Reading an antibody interface on an ABM domain protein

The target is an ABM domain-containing protein from Cytophagales, possibly one domain of a longer chain. The site covers two helical stretches, an acidic loop leading into a strand, and the N-terminus. The binder is an antibody Fv. All structures and binding effects here are inferred by computation, not observed in experiments.

Target: MKMYQLVWHYECSPDQKDQFEEAYRRNGTWFHFYEKSDDYLGQELIKKVDKNDYLVIDSWVCKDSYESFLSINKAEYDQLNEQCKSLYSKEEFLGFYETVDH

Starting design: VH: QVQLQQSGSEMARPGASVKLPCKASGDYFELRPIHWVKQRHGHGPEWIGNIRMQYDSKNYAEKFKNKVTLTVDRSSRTVYMHLSRLTSEDSAVYYCTRFSPHLGEAYWGQGTSLTVSS VL: DILMTQTPLSLPVSLGDQASISCRSSQNLSHDIDDTFFEWYLQRPGQSPKLLIYKASKLHSGVPDRFSGSGSGTDFTLKISRVEAEDLGIYYCFQSLQTPYTFGGGTKLEIK

A model of the two together, with the target as the first chain:
Amino acid sequence: MKMYQLVWHYECSPDQKDQFEEAYRRNGTWFHFYEKSDDYLGQELIKKVDKNDYLVIDSWVCKDSYESFLSINKAEYDQLNEQCKSLYSKEEFLGFYETVDH
Amino acid sequence: QVQLQQSGSEMARPGASVKLPCKASGDYFELRPIHWVKQRHGHGPEWIGNIRMQYDSKNYAEKFKNKVTLTVDRSSRTVYMHLSRLTSEDSAVYYCTRFSPHLGEAYWGQGTSLTVSS
Amino acid sequence: DILMTQTPLSLPVSLGDQASISCRSSQNLSHDIDDTFFEWYLQRPGQSPKLLIYKASKLHSGVPDRFSGSGSGTDFTLKISRVEAEDLGIYYCFQSLQTPYTFGGGTKLEIK
């Protein structure tokens, strides 16, 4: 089953990690924002062992669904981005991926 | 194929509660929302809310949030819609559905006809 | 909530007639040229609703080309070029832009 995936990398200081995890976890702030789309497939939050270093993976049925959702919800997206800036010390978009399983 | 299996008909008395199943299969069935829709005879359909099985995440329309509770049993791949304090206004056909606006996909269960009468 | 208003409520026809059904939304459903969150459904007696048209004008797989949809923004039209018996039933418009998702009140296409 093919998924279109966005992969983000984040670094947090020790005092940021709890609030970051609350916002970026399954059923967190970003999950509830994106789940308004029928084509959103969910979020995974994974942490590097013994570090405050994270990958966030958002999955969608297709690229067009993701792009359309952001266009429609641009104002809320921008507001959430601003609110979340203090939760990490580094943010890096690693790219768009698709699953290769059949 | 996406399939949504519902019970055919249910009967209940006023004041009781009822639990309507929707069994799902097919692509993305645990990850995408399953929606519930109420249709009273002679009326247009009304969106009730949705649930995602994988995440047990639930969203409700305001008018239904004190009437309806959605739950999931992942082992049986079944979503349940619980209706409480039934009245004759709850008599309707209830559908579970899945849509994709961008892919032009819509899958509907066959609907459960609920009759609430003394 | 986005209100969806259909006209007419009832549309009597003879087989072979053209039919036209209108729907107006209380809010703009078009976001970019290719993003219109508007659908048409047909519900036959005793059946679940069936998707006919999505994105206002795109035919769902298997829908005959005698069906066409048009419109943008707040005003939308479904047309049937030649009504056949299988087309009889209740037509609903539907918006998929935001929750609560909302349907029109329906248009019953029936024989005169």

Numbering runs sequentially along each chain. Binder residues carry VH or VL, and unprefixed residues belong to the target. Each mutant is made from, and compared with, the best design so far, which stays in place unless a mutant ranks better.

1. VH S57, in CDR-H2, rests against F31 and hydrogen-bonds to E35. What does VH S57→D do? The mutant ranks worse. Aspartate still reaches F31 but puts a negative charge beside E35, and the salt bridge from VH R52 to E35 disappears. Repulsion between the carboxylates is the likely cause.

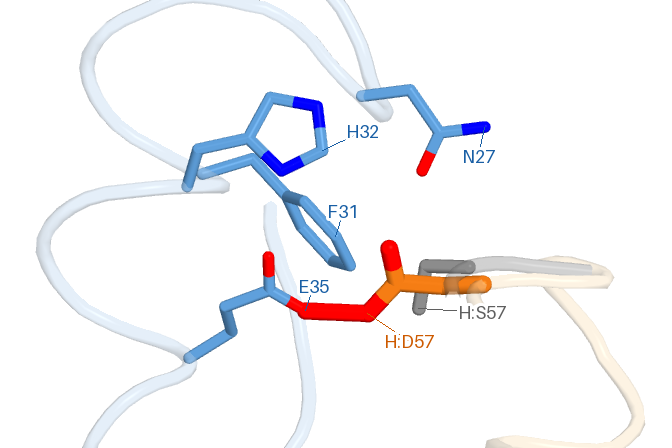
VH S57→D near F31 and E35, with the old side chain gray, the new one orange and target residues blue. The close-ups each come from a single predicted structure, whose polar contacts are dashed; the text counts only contacts that most of the models share.

2. VH D27, in CDR-H1, lies against M1. How does the longer acid of VH D27→E fare? The ranking is essentially unchanged. Glutamate adds a hydrogen bond to the M1 backbone, while VH R32 loses its links to D38 and D39. Gain and loss may cancel.

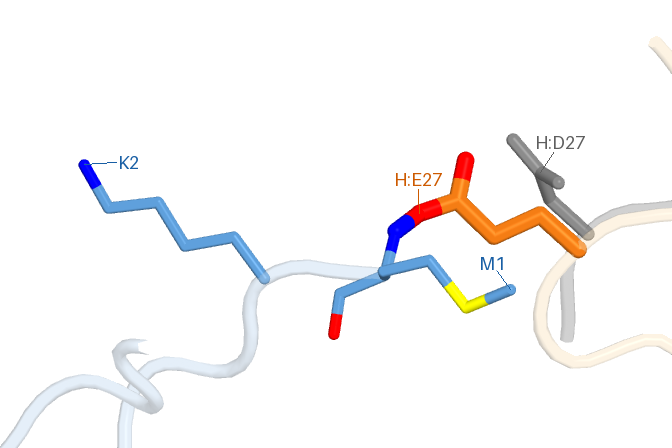
VH D27→E beside M1 and K2.

3. VH R52, in CDR-H2, forms a salt bridge with E35 and hydrogen-bonds to the backbone of E35, S37 and Y40. VH P101, in CDR-H3, grazes D38. What follows from VH R52→L/VH P101→S? The modelled interface deteriorates sharply, leaving no reliable pose. Leucine cannot supply arginine's charge or hydrogen bonds, a plausible cause, though the proline replacement may contribute.

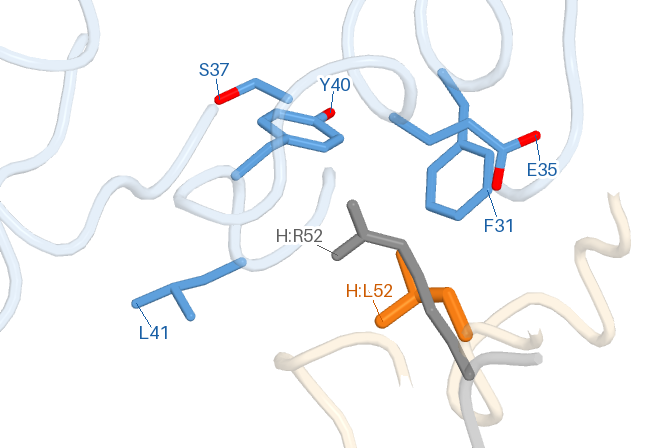
VH R52→L, overlaid on the earlier design's pose, near E35, S37 and Y40.

4. VH Y28, in CDR-H1, contacts M1, L41 and V61 and hydrogen-bonds to the K2 backbone. VL D35, in CDR-L1, hydrogen-bonds to S68. How does VH Y28→G/VL D35→N compare? It is predicted to bind better, and both replacements are carried forward. Glycine only brushes M1, while asparagine keeps the S68 bond and sits more closely against that residue. Shedding a negative charge near an acidic target may help, as may a more flexible CDR-H1, but the two effects cannot be separated.

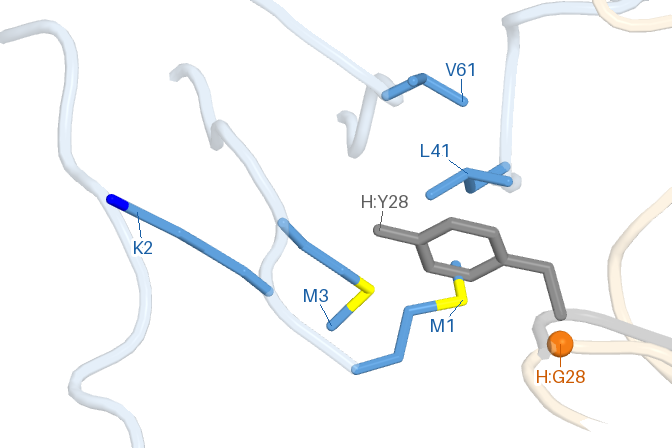
VH Y28→G near M1, K2, L41 and V61.

5. VH L31, in CDR-H1, leans on L41, and VH Q54, in CDR-H2, just reaches R26. What comes of VH L31→E/VH Q54→E? This mutant ranks far worse and cannot be placed with confidence. Although a glutamate could in principle pair with R26, the added negative charge probably suits neither the hydrophobic L41 nor the acidic surface nearby.

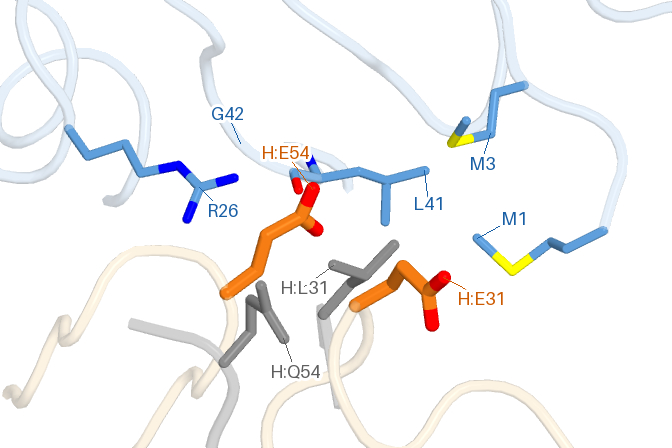
VH L31→E/VH Q54→E, overlaid on the earlier design's pose, near R26, L41 and G42.

6. VL Y101, in CDR-L3, lies against D38 and hydrogen-bonds to it. What is the effect of VL Y101→L? Predicted binding is worse. Leucine makes no lasting contact with the target, and a new bond from VH H102 to S68 does not compensate. D38 appears to need a polar partner here.

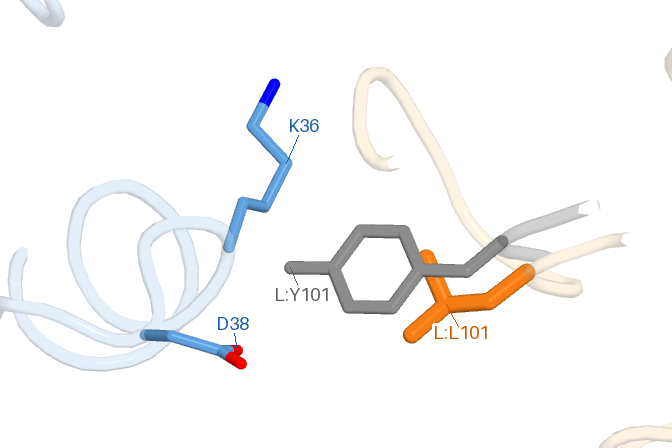
VL Y101→L near K36 and D38.

7. VH S57 contacts F31 and E35, while VL N35 nestles against S68 and hydrogen-bonds to it. Where does VH S57→N/VL N35→Y land? It ranks worse. The new VH asparagine preserves serine's contacts, but the tyrosine hardly meets S68. Losing that bond may explain the decline, though neither replacement is tested alone.

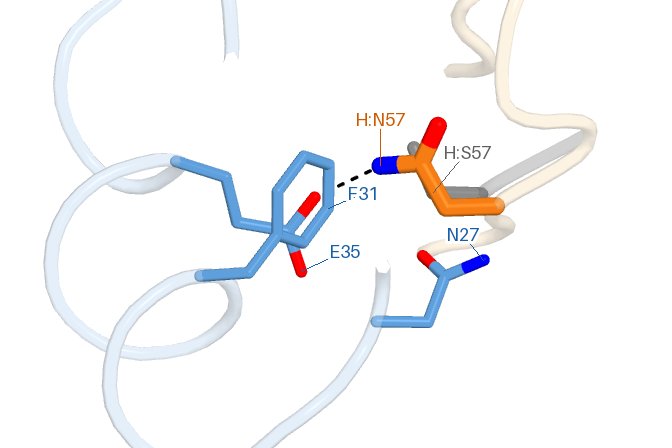
VH S57→N near F31 and E35.

8. VH N59, in CDR-H2, has only a faint contact with E35, and VL L97, in CDR-L3, sits against I72. What happens with VH N59→L/VL L97→I? The modelled interface deteriorates. Both positions keep similar contacts, VL H31 gains a bond to S71, and VL N35 fits less closely against S68. These shifts offer no clear explanation.

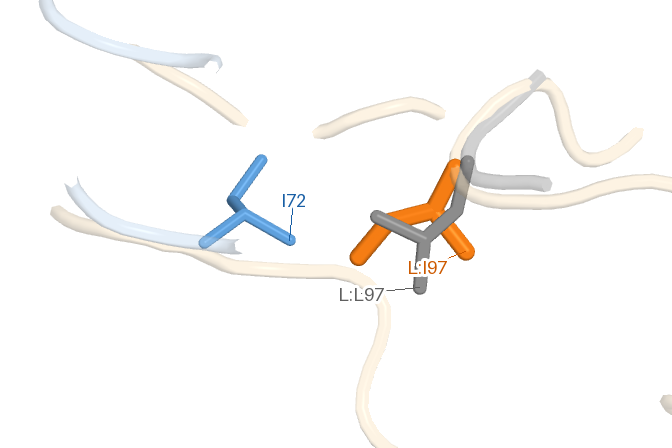
VL L97→I beside I72.

9. VH L31 touches L41, and VL Y101 hydrogen-bonds to D38. How does VH L31→Y/VL Y101→R perform? It ranks about level with the best design so far and is not kept. The new tyrosine spans M3 and L41, while arginine forms a salt bridge with D38 and bonds to the K36 backbone. VH R32, however, leaves L41. One replacement could be offsetting the other, or both could be neutral.

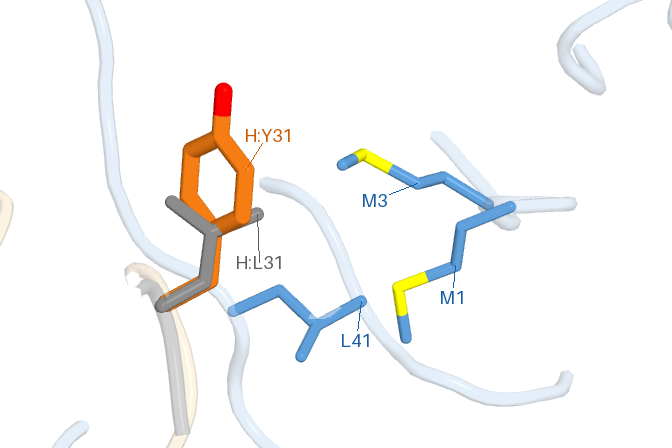
VH L31→Y near M1, M3 and L41.

10. VH G28 brushes M1, and VH H102, in CDR-H3, lies along C62, D64 and S65. What do the larger side chains of VH G28→L/VH H102→Y bring? The mutant is predicted to bind worse. Leucine reaches M1, M3 and L41, and tyrosine keeps histidine's contacts while adding a hydrogen bond to D64. The contacts do not account for the result, a reminder that touching more of the target need not help.

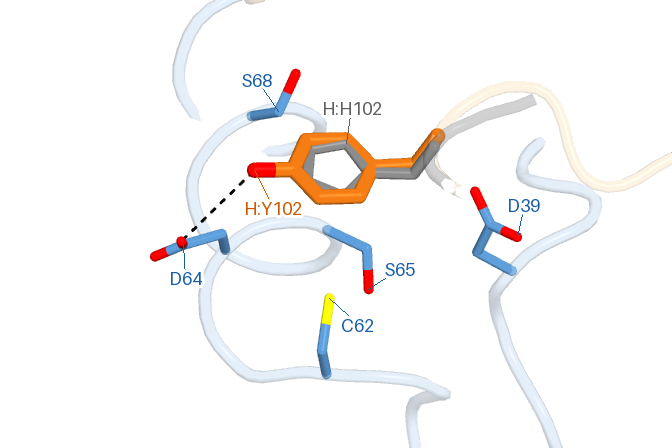
VH H102→Y near C62, D64 and S65.

11. VH L31 rests on L41. What if it is shortened by VH L31→A? The design ranks worse. Alanine still meets L41, and new hydrogen bonds appear from VH N59 to E35 and from VL H31 to S71. The smaller side chain may bury less surface or support CDR-H1 less well, but the contacts leave this open.

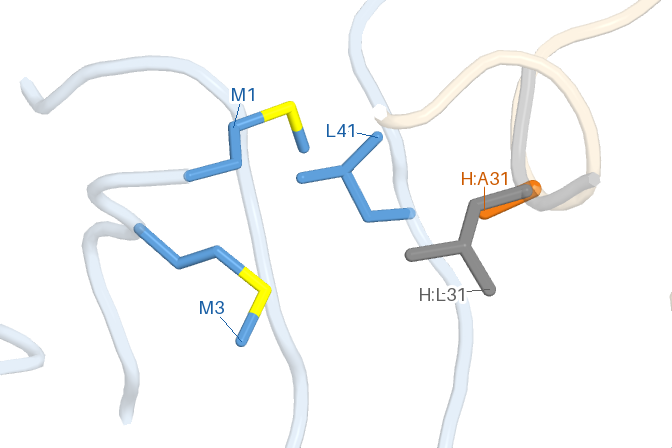
VH L31→A near M3 and L41.

12. VH P33, in CDR-H1, sits against D38, and VL F37, in CDR-L1, against I72. What results from VH P33→K/VL F37→Y? The modelled interface deteriorates. Both old contacts survive, lysine bonds to the E35 backbone, and tyrosine bonds to S68. However, VH R52 loses its own bond to the E35 backbone, and VH L31 shifts from L41 to M1. The lysine may be displacing a better-placed arginine, although the pairing leaves that uncertain.

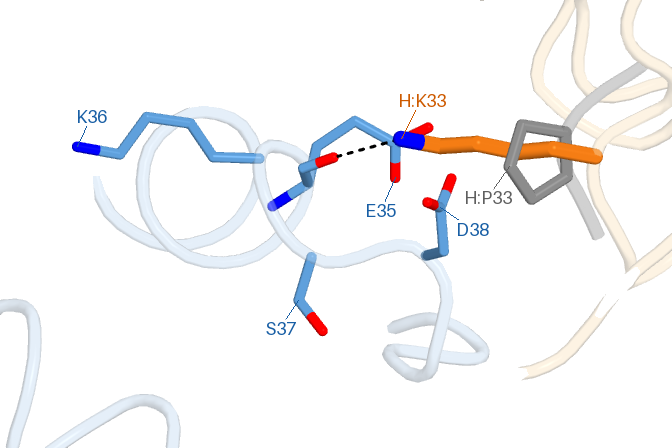
VH P33→K near E35 and D38.

13. VH Y55, in CDR-H2, fits against R26, F31 and G42. Its backbone hydrogen-bonds to N27, and its hydroxyl to the L41 backbone. How does VH Y55→I fare? It ranks far worse. Isoleucine retains only the F31 contact, and VH S57 comes away from F31. A short, branched side chain apparently cannot fill this space or reach the strand.

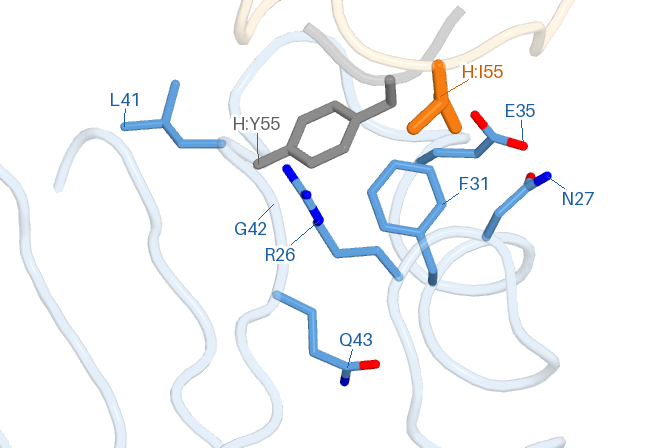
VH Y55→I among R26, N27, F31, L41 and G42.

14. VH R52 bonds to the backbone of E35, S37 and Y40, while VH F99, in CDR-H3, skims D38. What does VH R52→N/VH F99→N yield? Predicted binding is far worse, with no trustworthy pose. Asparagine can donate hydrogen bonds but is probably too short to stand in for arginine. Losing the phenylalanine may also matter.

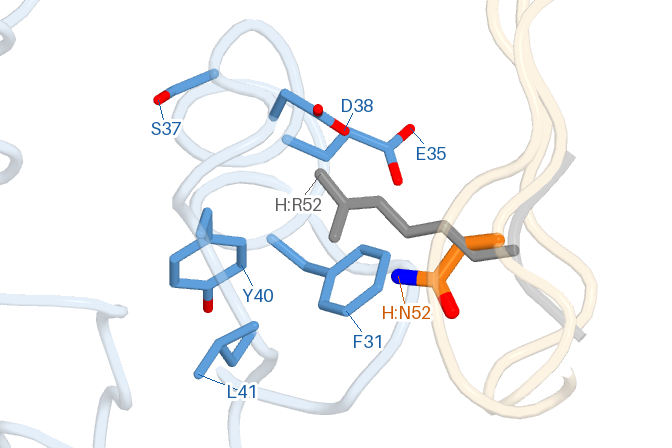
VH R52→N near E35, S37 and Y40.

15. VH R52 lies along E35 as it reaches those same backbone groups. What about the long, flexible side chain of VH R52→M? The mutant ranks far worse, and again no dependable pose emerges. This single replacement shows that losing the arginine is enough. Together with leucine and asparagine, it suggests that the position needs both reach and a charged, hydrogen-bonding tip.

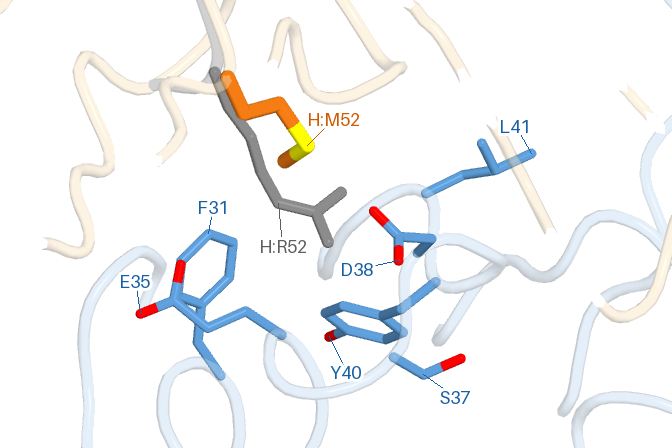
VH R52→M, overlaid on the earlier design's pose, near E35, S37 and Y40.

16. VH R32, in CDR-H1, now contacts L41 and V61, and VH Y55 lies by F31, bonded to the L41 backbone. What is the outcome of VH R32→H/VH Y55→F? The modelled interface deteriorates greatly. Histidine touches M1 and L41. Phenylalanine keeps the ring contacts and the backbone bond to N27, but has no hydroxyl for L41. That missing bond fits the isoleucine result too, though the loss of VH R32 may share the blame.

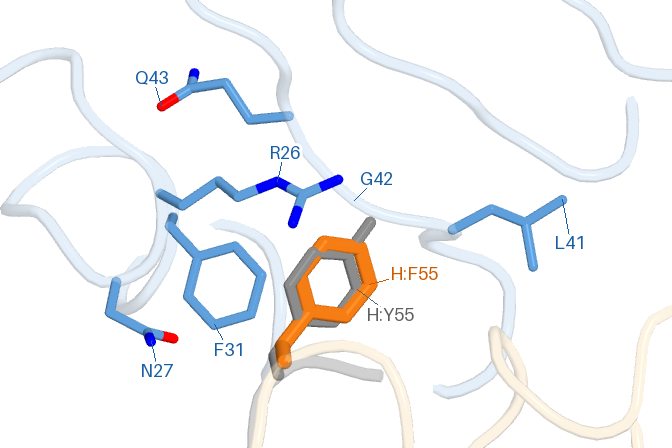
VH Y55→F among R26, F31, L41 and G42.

17. VH H102 lies along C62, D64 and S65. How does VH H102→L compare? It ranks worse. Of those partners, leucine keeps only S65. A polar ring probably suits this surface better than an aliphatic group, though the tyrosine mutant gives no sign that any such ring will do.

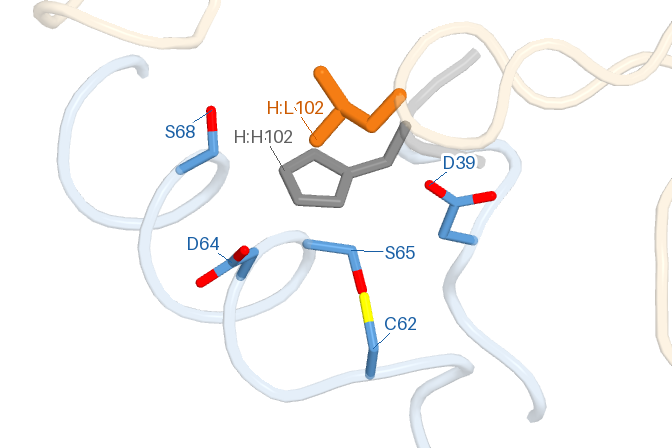
VH H102→L near C62, D64 and S65.

18. VL Y101 rests against D38 and hydrogen-bonds to it. What does VL Y101→K do? The mutant is predicted to bind far better and becomes the best design so far. Lysine forms a salt bridge with D38. Around it, VH P101 settles against D38, VH H102 bonds to D39 and VH N59 bonds to E35, while VH L31 leaves L41 and VH H102 leaves S65. Charge pairing probably drives the gain. Arginine also makes this bridge without a net benefit, so either lysine fits better or the accompanying VH L31→Y masks an advantage.

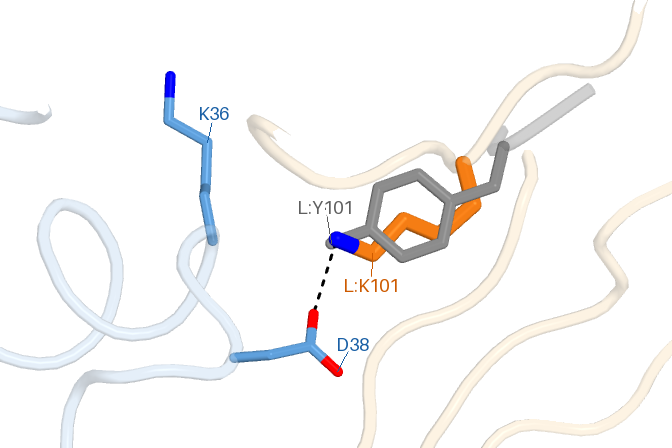
VL Y101→K near K36 and D38.

The best design overall carries VH Y28→G/VL D35→N/VL Y101→K. It ranks far better than the starting design, and its interface is modelled with confidence.

Final design: VH: QVQLQQSGSEMARPGASVKLPCKASGDGFELRPIHWVKQRHGHGPEWIGNIRMQYDSKNYAEKFKNKVTLTVDRSSRTVYMHLSRLTSEDSAVYYCTRFSPHLGEAYWGQGTSLTVSS VL: DILMTQTPLSLPVSLGDQASISCRSSQNLSHDIDNTFFEWYLQRPGQSPKLLIYKASKLHSGVPDRFSGSGSGTDFTLKISRVEAEDLGIYYCFQSLQTPKTFGGGTKLEIK

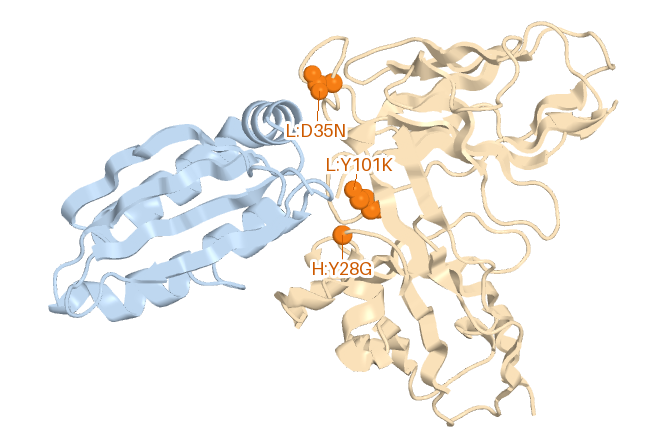
The final complex, with the target pale blue, the binder pale orange and side chains that differ from the start as orange spheres.

The predictions favor a binder that meets the stretch from E35 to Y40 with well-placed positive charges and hydrogen-bond donors. That means arginine at VH 52 for E35 and the loop backbone, and lysine at VL 101 for D38, supported by VH H35 and VH P33. They also favor tyrosine at VH 55, with its ring by F31 and its hydroxyl at the L41 backbone, small neutral serine at VH 57, and histidine at VH 102. Along the other helical stretch, the preferred design sets VL N35 against S68 and the hydrophobic VL F37 and VL L97 against I72. Leucine is preferred to alanine at VH 31, while bulk at VH 28 appears dispensable.

The predictions argue against added acids near E35 or L41, aliphatic replacements for the key polar residues, and extra contacts that disturb the hold of VH R52.